The target is a GGDEF domain-containing protein: MLGWLRLFARSRVERTLLLDPDEFDAMLARERSRADRAGTRFSVLNLSIPATQLQAADLQSIAEVFHSRRRATDLTGRTQDGRIGIVLPDTSREQAEILAASLRETLGSKEITFSHTITVYPETHQ

The starting binder is an antibody Fv: VH: EVQLQESGPGLVKPSETLSLTCTVSGDSSSSNSYNWIRQPPGRALEWMGYIYSSGSTGYSLSLRSRITISRDTSKNQYSLRLSSVTAADTAMYYCALEIYSEEYGVYWGQGTTVTVSS VL: DIVLTQSPSSLSASVGDRVTITCRASESISFKGSDGLHWFQQKPGKAPKLLIYVASNLKSGVPSRFSGSGSGTDFTLTISSLQPEDFATYYCQQVNSTPITFGQGTKLEIK

In silico complex, binder last:
Amino acid sequence: MLGWLRLFARSRVERTLLLDPDEFDAMLARERSRADRAGTRFSVLNLSIPATQLQAADLQSIAEVFHSRRRATDLTGRTQDGRIGIVLPDTSREQAEILAASLRETLGSKEITFSHTITVYPETHQ
Amino acid sequence: EVQLQESGPGLVKPSETLSLTCTVSGDSSSSNSYNWIRQPPGRALEWMGYIYSSGSTGYSLSLRSRITISRDTSKNQYSLRLSSVTAADTAMYYCALEIYSEEYGVYWGQGTTVTVSS
Amino acid sequence: DIVLTQSPSSLSASVGDRVTITCRASESISFKGSDGLHWFQQKPGKAPKLLIYVASNLKSGVPSRFSGSGSGTDFTLTISSLQPEDFATYYCQQVNSTPITFGQGTKLEIK
Repeated sequence: MLGWLRLFARSRVERTLLLDPDEFDAMLARERSRADRAGTRFSVLNLSIPATQLQAADLQSIAEVFHSRRRATDLTGRTQDGRIGIVLPDTSREQAEILAASLRETLGSKEITFSHTITVYPETHQ
Repeated sequence: EVQLQESGPGLVKPSETLSLTCTVSGDSSSSNSYNWIRQPPGRALEWMGYIYSSGSTGYSLSLRSRITISRDTSKNQYSLRLSSVTAADTAMYYCALEIYSEEYGVYWGQGTTVTVSS
Repeated sequence: DIVLTQSPSSLSASVGDRVTITCRASESISFKGSDGLHWFQQKPGKAPKLLIYVASNLKSGVPSRFSGSGSGTDFTLTISSLQPEDFATYYCQQVNSTPITFGQGTKLEIK
């Protein structure tokens, strides 16, 4: 039973599941290495969603919204500090803000709110 | 309720520096940018530049060598400096607050007219 | 720079008319299924007011007769039944990349 459920869960989960924190950190590290070699930049959009909205159904709704909006290179997962991270290769801060505004409207229609920050790699100061 | 007020000299001599201040009240957003936008008489809107909530700035390519946008967060003030002005810089100048951390919004001041003339 | 070309540059219409204004970008402004295009209304002597953001989202407090559509390079603002207070100049703006740019404007006048 457990192994059989695991097989089904992996098939469905790969389409709708967020990366776990360790997986997200590993993928983020690979994106940093890729950007360093190519001399390129990427952005990370970090979403903070109130704990009262992080029930299993809400997480599935969030994952489905991200999946419907992703393109081939995007990475979405949970961060170690409990946020949701979206890695955006070759993406400016302006483009990341457009995505955040669009996600806010889509998730707001499902009564899910968030705050967000954007970081750009590599950072451009000191 | 967000309110923005532009202030500064309405007349500036050619070759001098245009300096404007935007004073803001009611902004509690955590992710935003303050933009300077101008409109020459009877003409289209022209984006000049912004300062982002992180402190990063971006400027239009045509103005990049002459423009500085800065902030004083202790006074909720945002400043525009445009050096070496000519008659082509005569316009209505607006500051505009772009808010990202809630429903997207853009909130404009009433504008202040600047004339560049001897 | 991304050039936004609005059409028409001006038009006359009557109260109750359906009005369509277009904005064409010189290159795609789509990013991850979202288009960084906004529509503003400006009345004489007044600051612009946001109507539509990210191509199709109606800003809170804006009448529902306003709608936005389009993607990629071609965008449309529609006023379904023109009201007296809708006579103004309309601007599109792209925020997909710097420099941020505006269309040249469309002046909507009473017929």

The site centres on a target helix carrying acidic Glu94, Glu97 and Glu105, basic Arg93 and Arg104, and hydrophobic Ile98 and Leu99. Numbering is sequential along each chain, not by an antibody scheme. Every structure and effect on binding here is computed rather than measured. Each design modifies the running best, initially the starting Fv, and is compared with it.

## Design 1

Heavy-chain Ser101Asp is paired with light-chain Phe31Val. The serine's backbone hydrogen-bonds to target Arg104, and the phenylalanine rests against target Thr91 and Gln95. The pair is predicted to destabilize the complex greatly. No reliable binding pose emerges, so contacts cannot tell us whether the added charge, the smaller side chain or their combination is responsible.

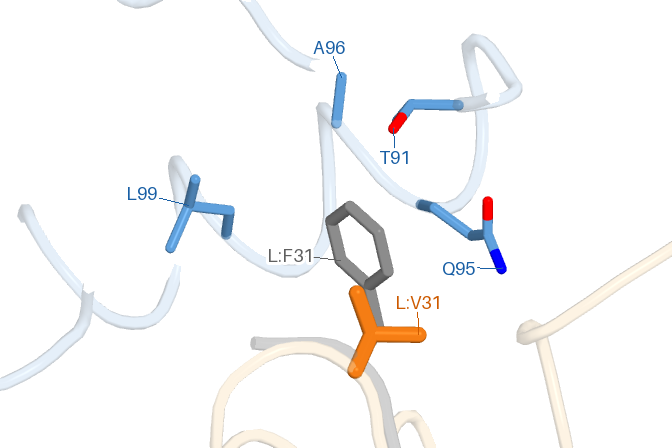
Light-chain Phe31Val is overlaid on the earlier pose, with the old side chain gray, the new one orange, and target Thr91, Gln95, Ala96 and Leu99 blue. Dashes in these pictures mark polar contacts in a single prediction; a bond that most other predictions lack is treated as absent in the text.

## Design 2

Light-chain Phe31Val/Asn96Phe removes the ring beside target Thr91 and Gln95 and adds one where asparagine grazes target Ser92, Glu94, Gln95 and Ile98. Predicted affinity decreases sharply. The Fv cannot be placed with confidence, and neither substitution can be blamed individually.

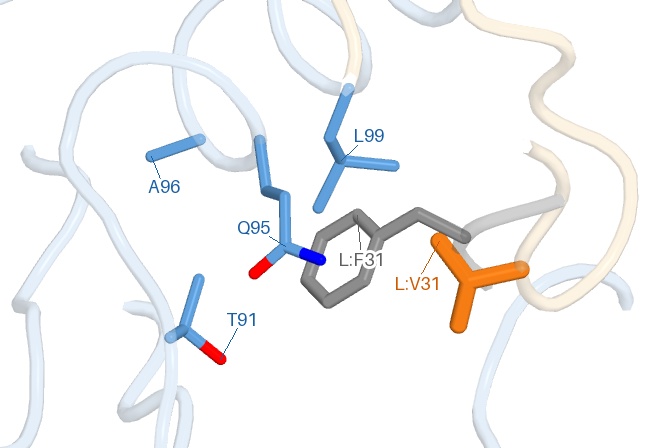
Light-chain Phe31Val is overlaid on the earlier pose near target Thr91, Gln95 and Leu99.

## Design 3

Light-chain Asp35Thr/Gly36Met changes two CDR-L1 residues that only brush target Ile98. The calculation strongly disfavors it and gives no dependable pose. Methionine may need more room than glycine leaves, or the loop's shape may rely on the aspartate.

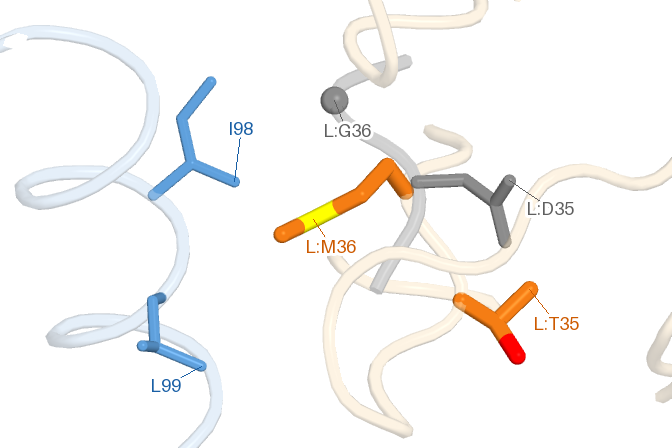
Light-chain Asp35Thr/Gly36Met is shown with target Ile98 and Leu99.

## Design 4

Light-chain Phe31Ser/Gly36Val replaces the ring lying on target Thr91 and Gln95 and the glycine near target Ile98. The modelled interaction gets much weaker, leaving no trustworthy contacts. Serine offers little nonpolar surface, and branched valine may strain a backbone suited to glycine.

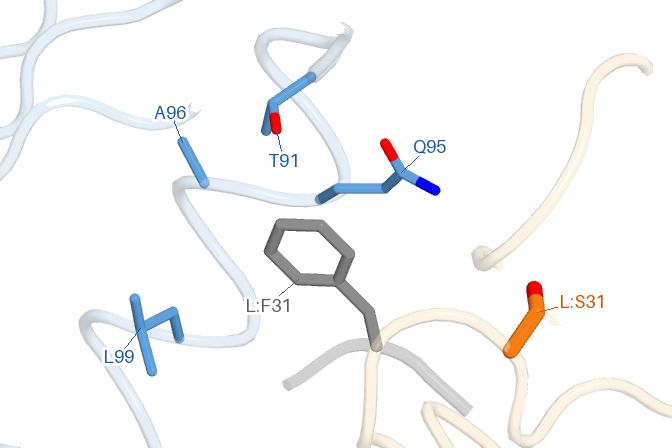
Light-chain Phe31Ser is superimposed on the earlier pose beside target Thr91, Gln95 and Leu99.

## Design 5

In heavy-chain Ser31Gly/Tyr100Arg, both original residues engage target Glu97, serine by a hydrogen bond and tyrosine by packing. The tyrosine's backbone also bonds to target Arg104. The change is predicted to be highly deleterious, and the pose becomes uncertain. Glycine lacks the bonding hydroxyl, while arginine, though complementary to Glu97, might be repelled by Arg104.

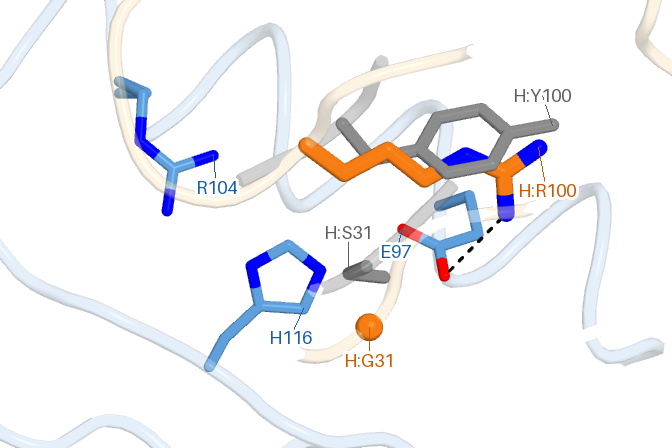
Heavy-chain Ser31Gly/Tyr100Arg appears with target Glu97, Arg104 and His116.

## Design 6

Heavy-chain Ser101Tyr comes with light-chain Val95Pro. The serine holds target Arg104 through its backbone, and the valine sits against target Ile98. Predicted affinity falls steeply, with no credible pose to inspect. A bulky ring in CDR-H3 or a backbone-restricting proline in CDR-L3 could each distort a contacting loop.

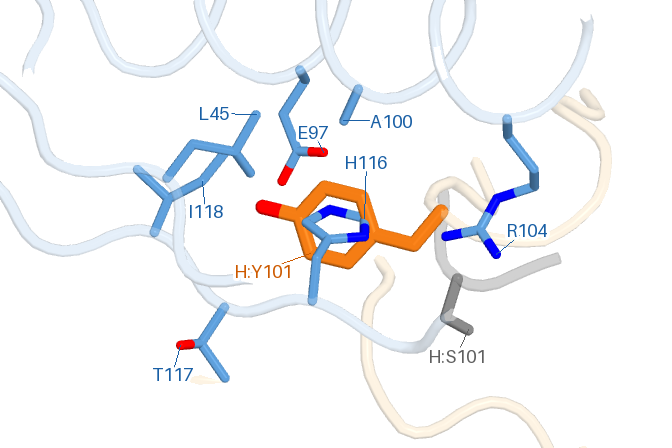
Heavy-chain Ser101Tyr is laid onto the earlier pose near target Glu97, Arg104 and His116.

## Design 7

Heavy-chain Ser101Thr and light-chain Gly36Asp alter a backbone partner of target Arg104 and a marginal neighbour of target Ile98, respectively. Together they are predicted to destabilize the complex severely. The geometry is unresolved, but burying a carboxylate beside isoleucine could be costly, as could threonine's extra branch.

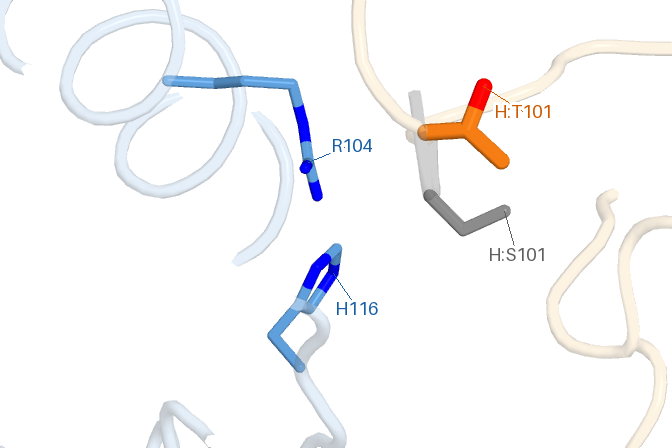
Heavy-chain Ser101Thr is overlaid on the earlier pose with target Arg104 and His116.

## Design 8

Heavy-chain Ser54Arg accompanies light-chain Gly33Leu. The serine just reaches target Arg93, and the glycine has no consistent target contact. This design is heavily disfavored by the calculation and has no settled pose. Repulsion between the arginines or lost flexibility in CDR-L1 is a plausible cause.

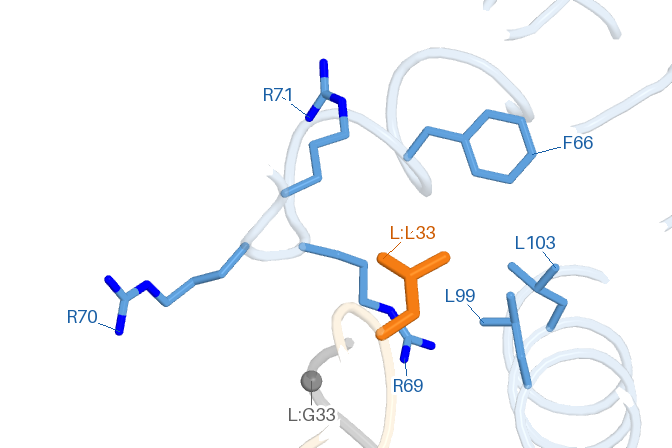
Light-chain Gly33Leu is shown near target Phe66, Arg69, Arg71 and Leu99.

## Design 9

Heavy-chain Ser31Ala/Tyr100Leu puts aliphatic groups in place of the hydroxyl and ring that meet target Glu97. The modelled interaction gets far weaker, and no convincing pose remains. Taken with design 5, this suggests that at least one of these positions is selective about what faces that glutamate.

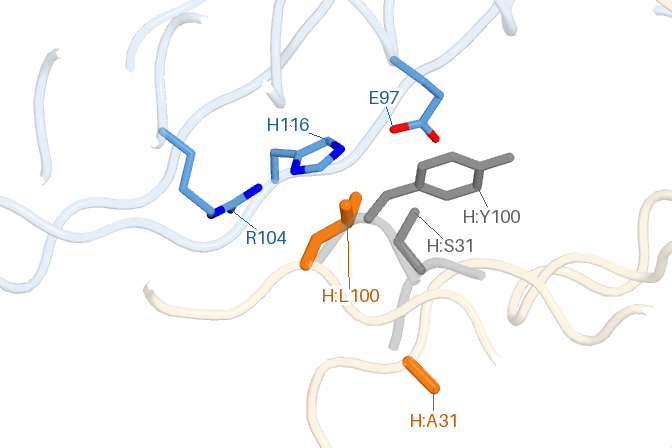
Heavy-chain Ser31Ala/Tyr100Leu appears beside target Glu97, Arg104 and His116.

## Design 10

Light-chain Phe31Thr/Asn96Tyr replaces the ring on target Thr91 and Gln95 and the asparagine that skims the helix around target Gln95 and Ile98. It is predicted to be very deleterious. Two hydroxyl-bearing side chains may suit this partly hydrophobic patch poorly, though there is no reliable pose to check.

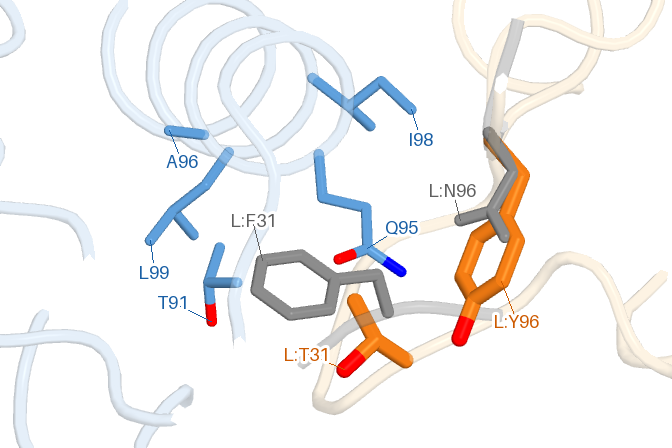
Light-chain Phe31Thr/Asn96Tyr is superimposed on the earlier pose near target Gln95, Ile98 and Leu99.

## Design 11

Heavy-chain Tyr100Gln is combined with light-chain Asn96Phe. The tyrosine lies against target Glu97 and bonds through its backbone to target Arg104, while the asparagine makes only glancing contacts. The pair is predicted to stabilize the complex and becomes the running best.

Heavy-chain Gln100 hydrogen-bonds to target Glu97 and Arg104 and to the backbones of Glu97 and Ala101, and it nestles against target Ala100, Ala101 and His116. Light-chain Phe96 covers target Gln95 and Ile98. Elsewhere, heavy-chain Ser30 and Ser31 reach target His116, and light-chain Phe31 reaches target Leu99. Heavy-chain Glu102 loses its bond to Arg104, and light-chain Val95 leaves Ile98. The gain could come from the polar network, the new hydrophobic cover or both.

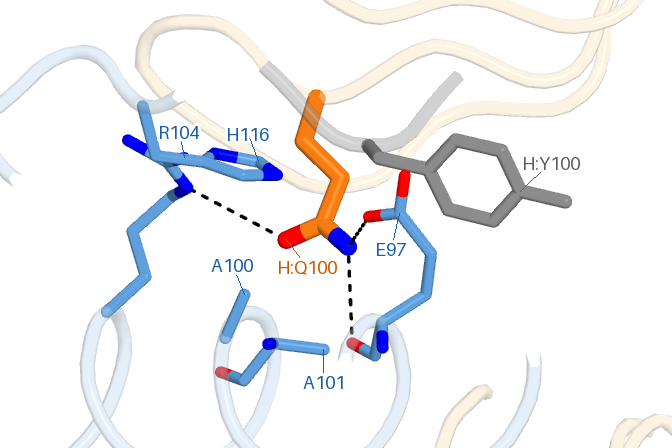
Heavy-chain Tyr100Gln is shown with target Glu97, Ala101, Arg104 and His116.

## Design 12

Heavy-chain Glu98Val/Gln100Tyr removes an acid with no persistent target contact and returns the glutamine bridging target Glu97 and Arg104 to tyrosine. Predicted affinity increases, making this the running best, with light-chain Phe96 retained.

Heavy-chain Tyr100 resumes its original contacts, and heavy-chain Glu102 regains its backbone bond to Arg104. Light-chain Lys32 picks up target Leu99 and the backbone of target Arg69. Heavy-chain Val98 has no lasting contact either, but heavy-chain Glu103 no longer sits close to the like-charged target Glu105. Valine may therefore act indirectly, reshaping CDR-H3 or reducing negative charge near an acidic helix, although it is not tested alone.

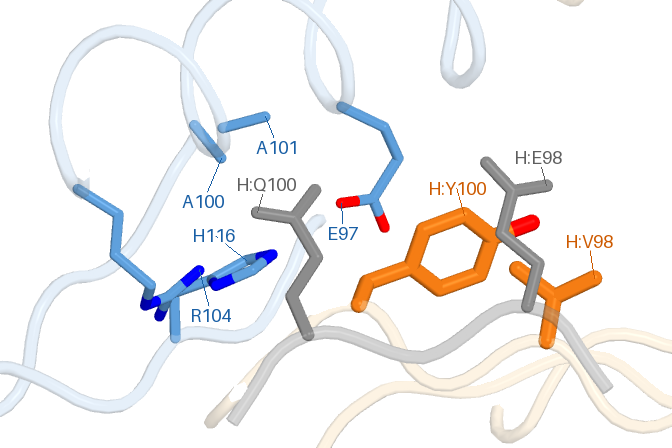
Heavy-chain Glu98Val/Gln100Tyr appears with target Glu97, Ala101, Arg104 and His116.

## Design 13

Heavy-chain Tyr100Glu/Glu102Ser changes two residues whose backbones bond to target Arg104, including the ring against target Glu97. The modelled interaction gets much weaker, so design 12 remains the running best.

Heavy-chain Glu100 keeps the backbone bond, forms a salt bridge with Arg104 and contacts target Ala100, Ala101 and His116, but it also lies close to Glu97. Heavy-chain Ser102 hardly reaches Arg104, and light-chain Lys32 loses its bonds to target Arg69 and Asp74. Repulsion from Glu97 and a looser hold at heavy-chain position 102 may outweigh the new salt bridge.

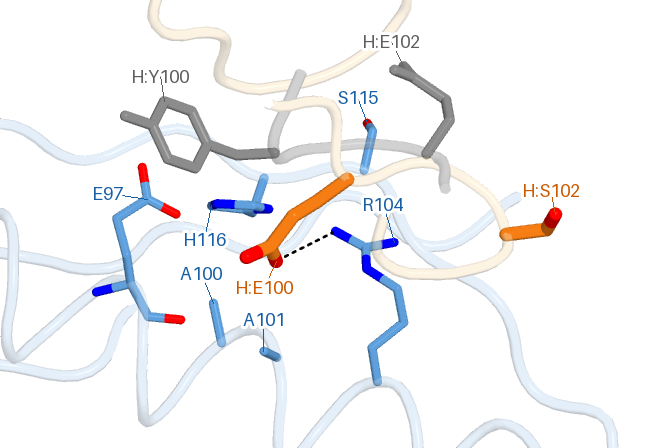
Heavy-chain Tyr100Glu/Glu102Ser is shown beside target Glu97, Arg104 and His116.

## Design 14

Heavy-chain Glu102Asp joins light-chain Phe31Val. The glutamate's backbone bonds to target Arg104, and the phenylalanine now contacts target Thr91, Gln95 and Leu99. The pair is predicted to be beneficial, and both substitutions are kept.

Heavy-chain Asp102 preserves the backbone bond. Light-chain Val31 fits against target Gln95, Ile98 and Leu99, and light-chain Val95 returns to Ile98. Light-chain Lys32 gives up its bonds to target Arg69 and Asp74 but escapes the like charge of target Arg71. Closer packing around Ile98 may explain the gain, though aspartate could also contribute.

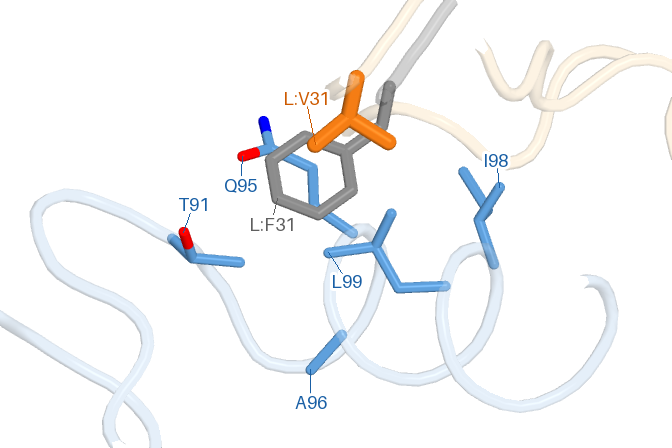
Light-chain Phe31Val is shown with target Gln95, Ile98 and Leu99.

## Overall picture

Design 14 is the overall best, with predicted affinity far above that of the start: VH: EVQLQESGPGLVKPSETLSLTCTVSGDSSSSNSYNWIRQPPGRALEWMGYIYSSGSTGYSLSLRSRITISRDTSKNQYSLRLSSVTAADTAMYYCALVIYSDEYGVYWGQGTTVTVSS VL: DIVLTQSPSSLSASVGDRVTITCRASESISVKGSDGLHWFQQKPGKAPKLLIYVASNLKSGVPSRFSGSGSGTDFTLTISSLQPEDFATYYCQQVFSTPITFGQGTKLEIK

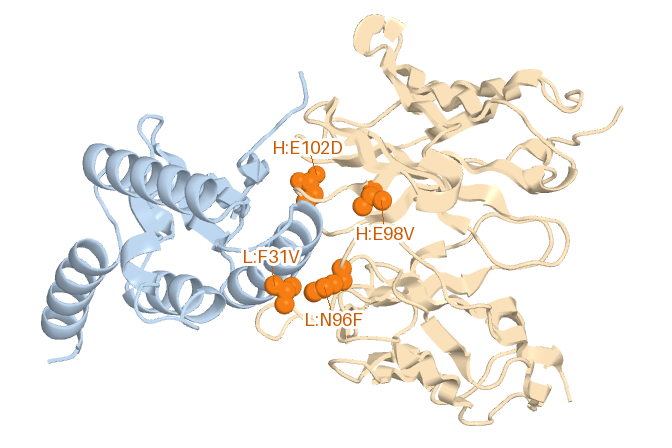
The final complex has the target in pale blue, the binder in pale orange, and side chains that differ from the start as orange spheres.

This Fv carries heavy-chain Glu98Val/Glu102Asp and light-chain Phe31Val/Asn96Phe. The same light-chain pair is strongly disfavored in design 2, so its predicted value appears to depend on the accompanying CDR-H3.

For this target, the predictions favor nonpolar side chains over target Gln95, Ile98 and Leu99, supplied by light-chain Val31, Val95 and Phe96. The target's acids take neutral hydrogen-bond donors: heavy-chain Tyr50 for Glu94, heavy-chain Ser31 for Glu97 and light-chain Tyr53 for Glu105. Target Arg104 is held by the backbone of heavy-chain residues 100 to 102, so loop shape probably matters. Favored designs have tyrosine or glutamine at heavy-chain position 100, and the best have valine at heavy-chain position 98.

The predictions disfavor designs with charged residues or leucine at heavy-chain position 100, replacements for heavy-chain Ser31 or Ser101, small polar residues at light-chain position 31, or side chains added at light-chain Gly33 or Gly36. Each caution rests on paired substitutions and may not hold in another background.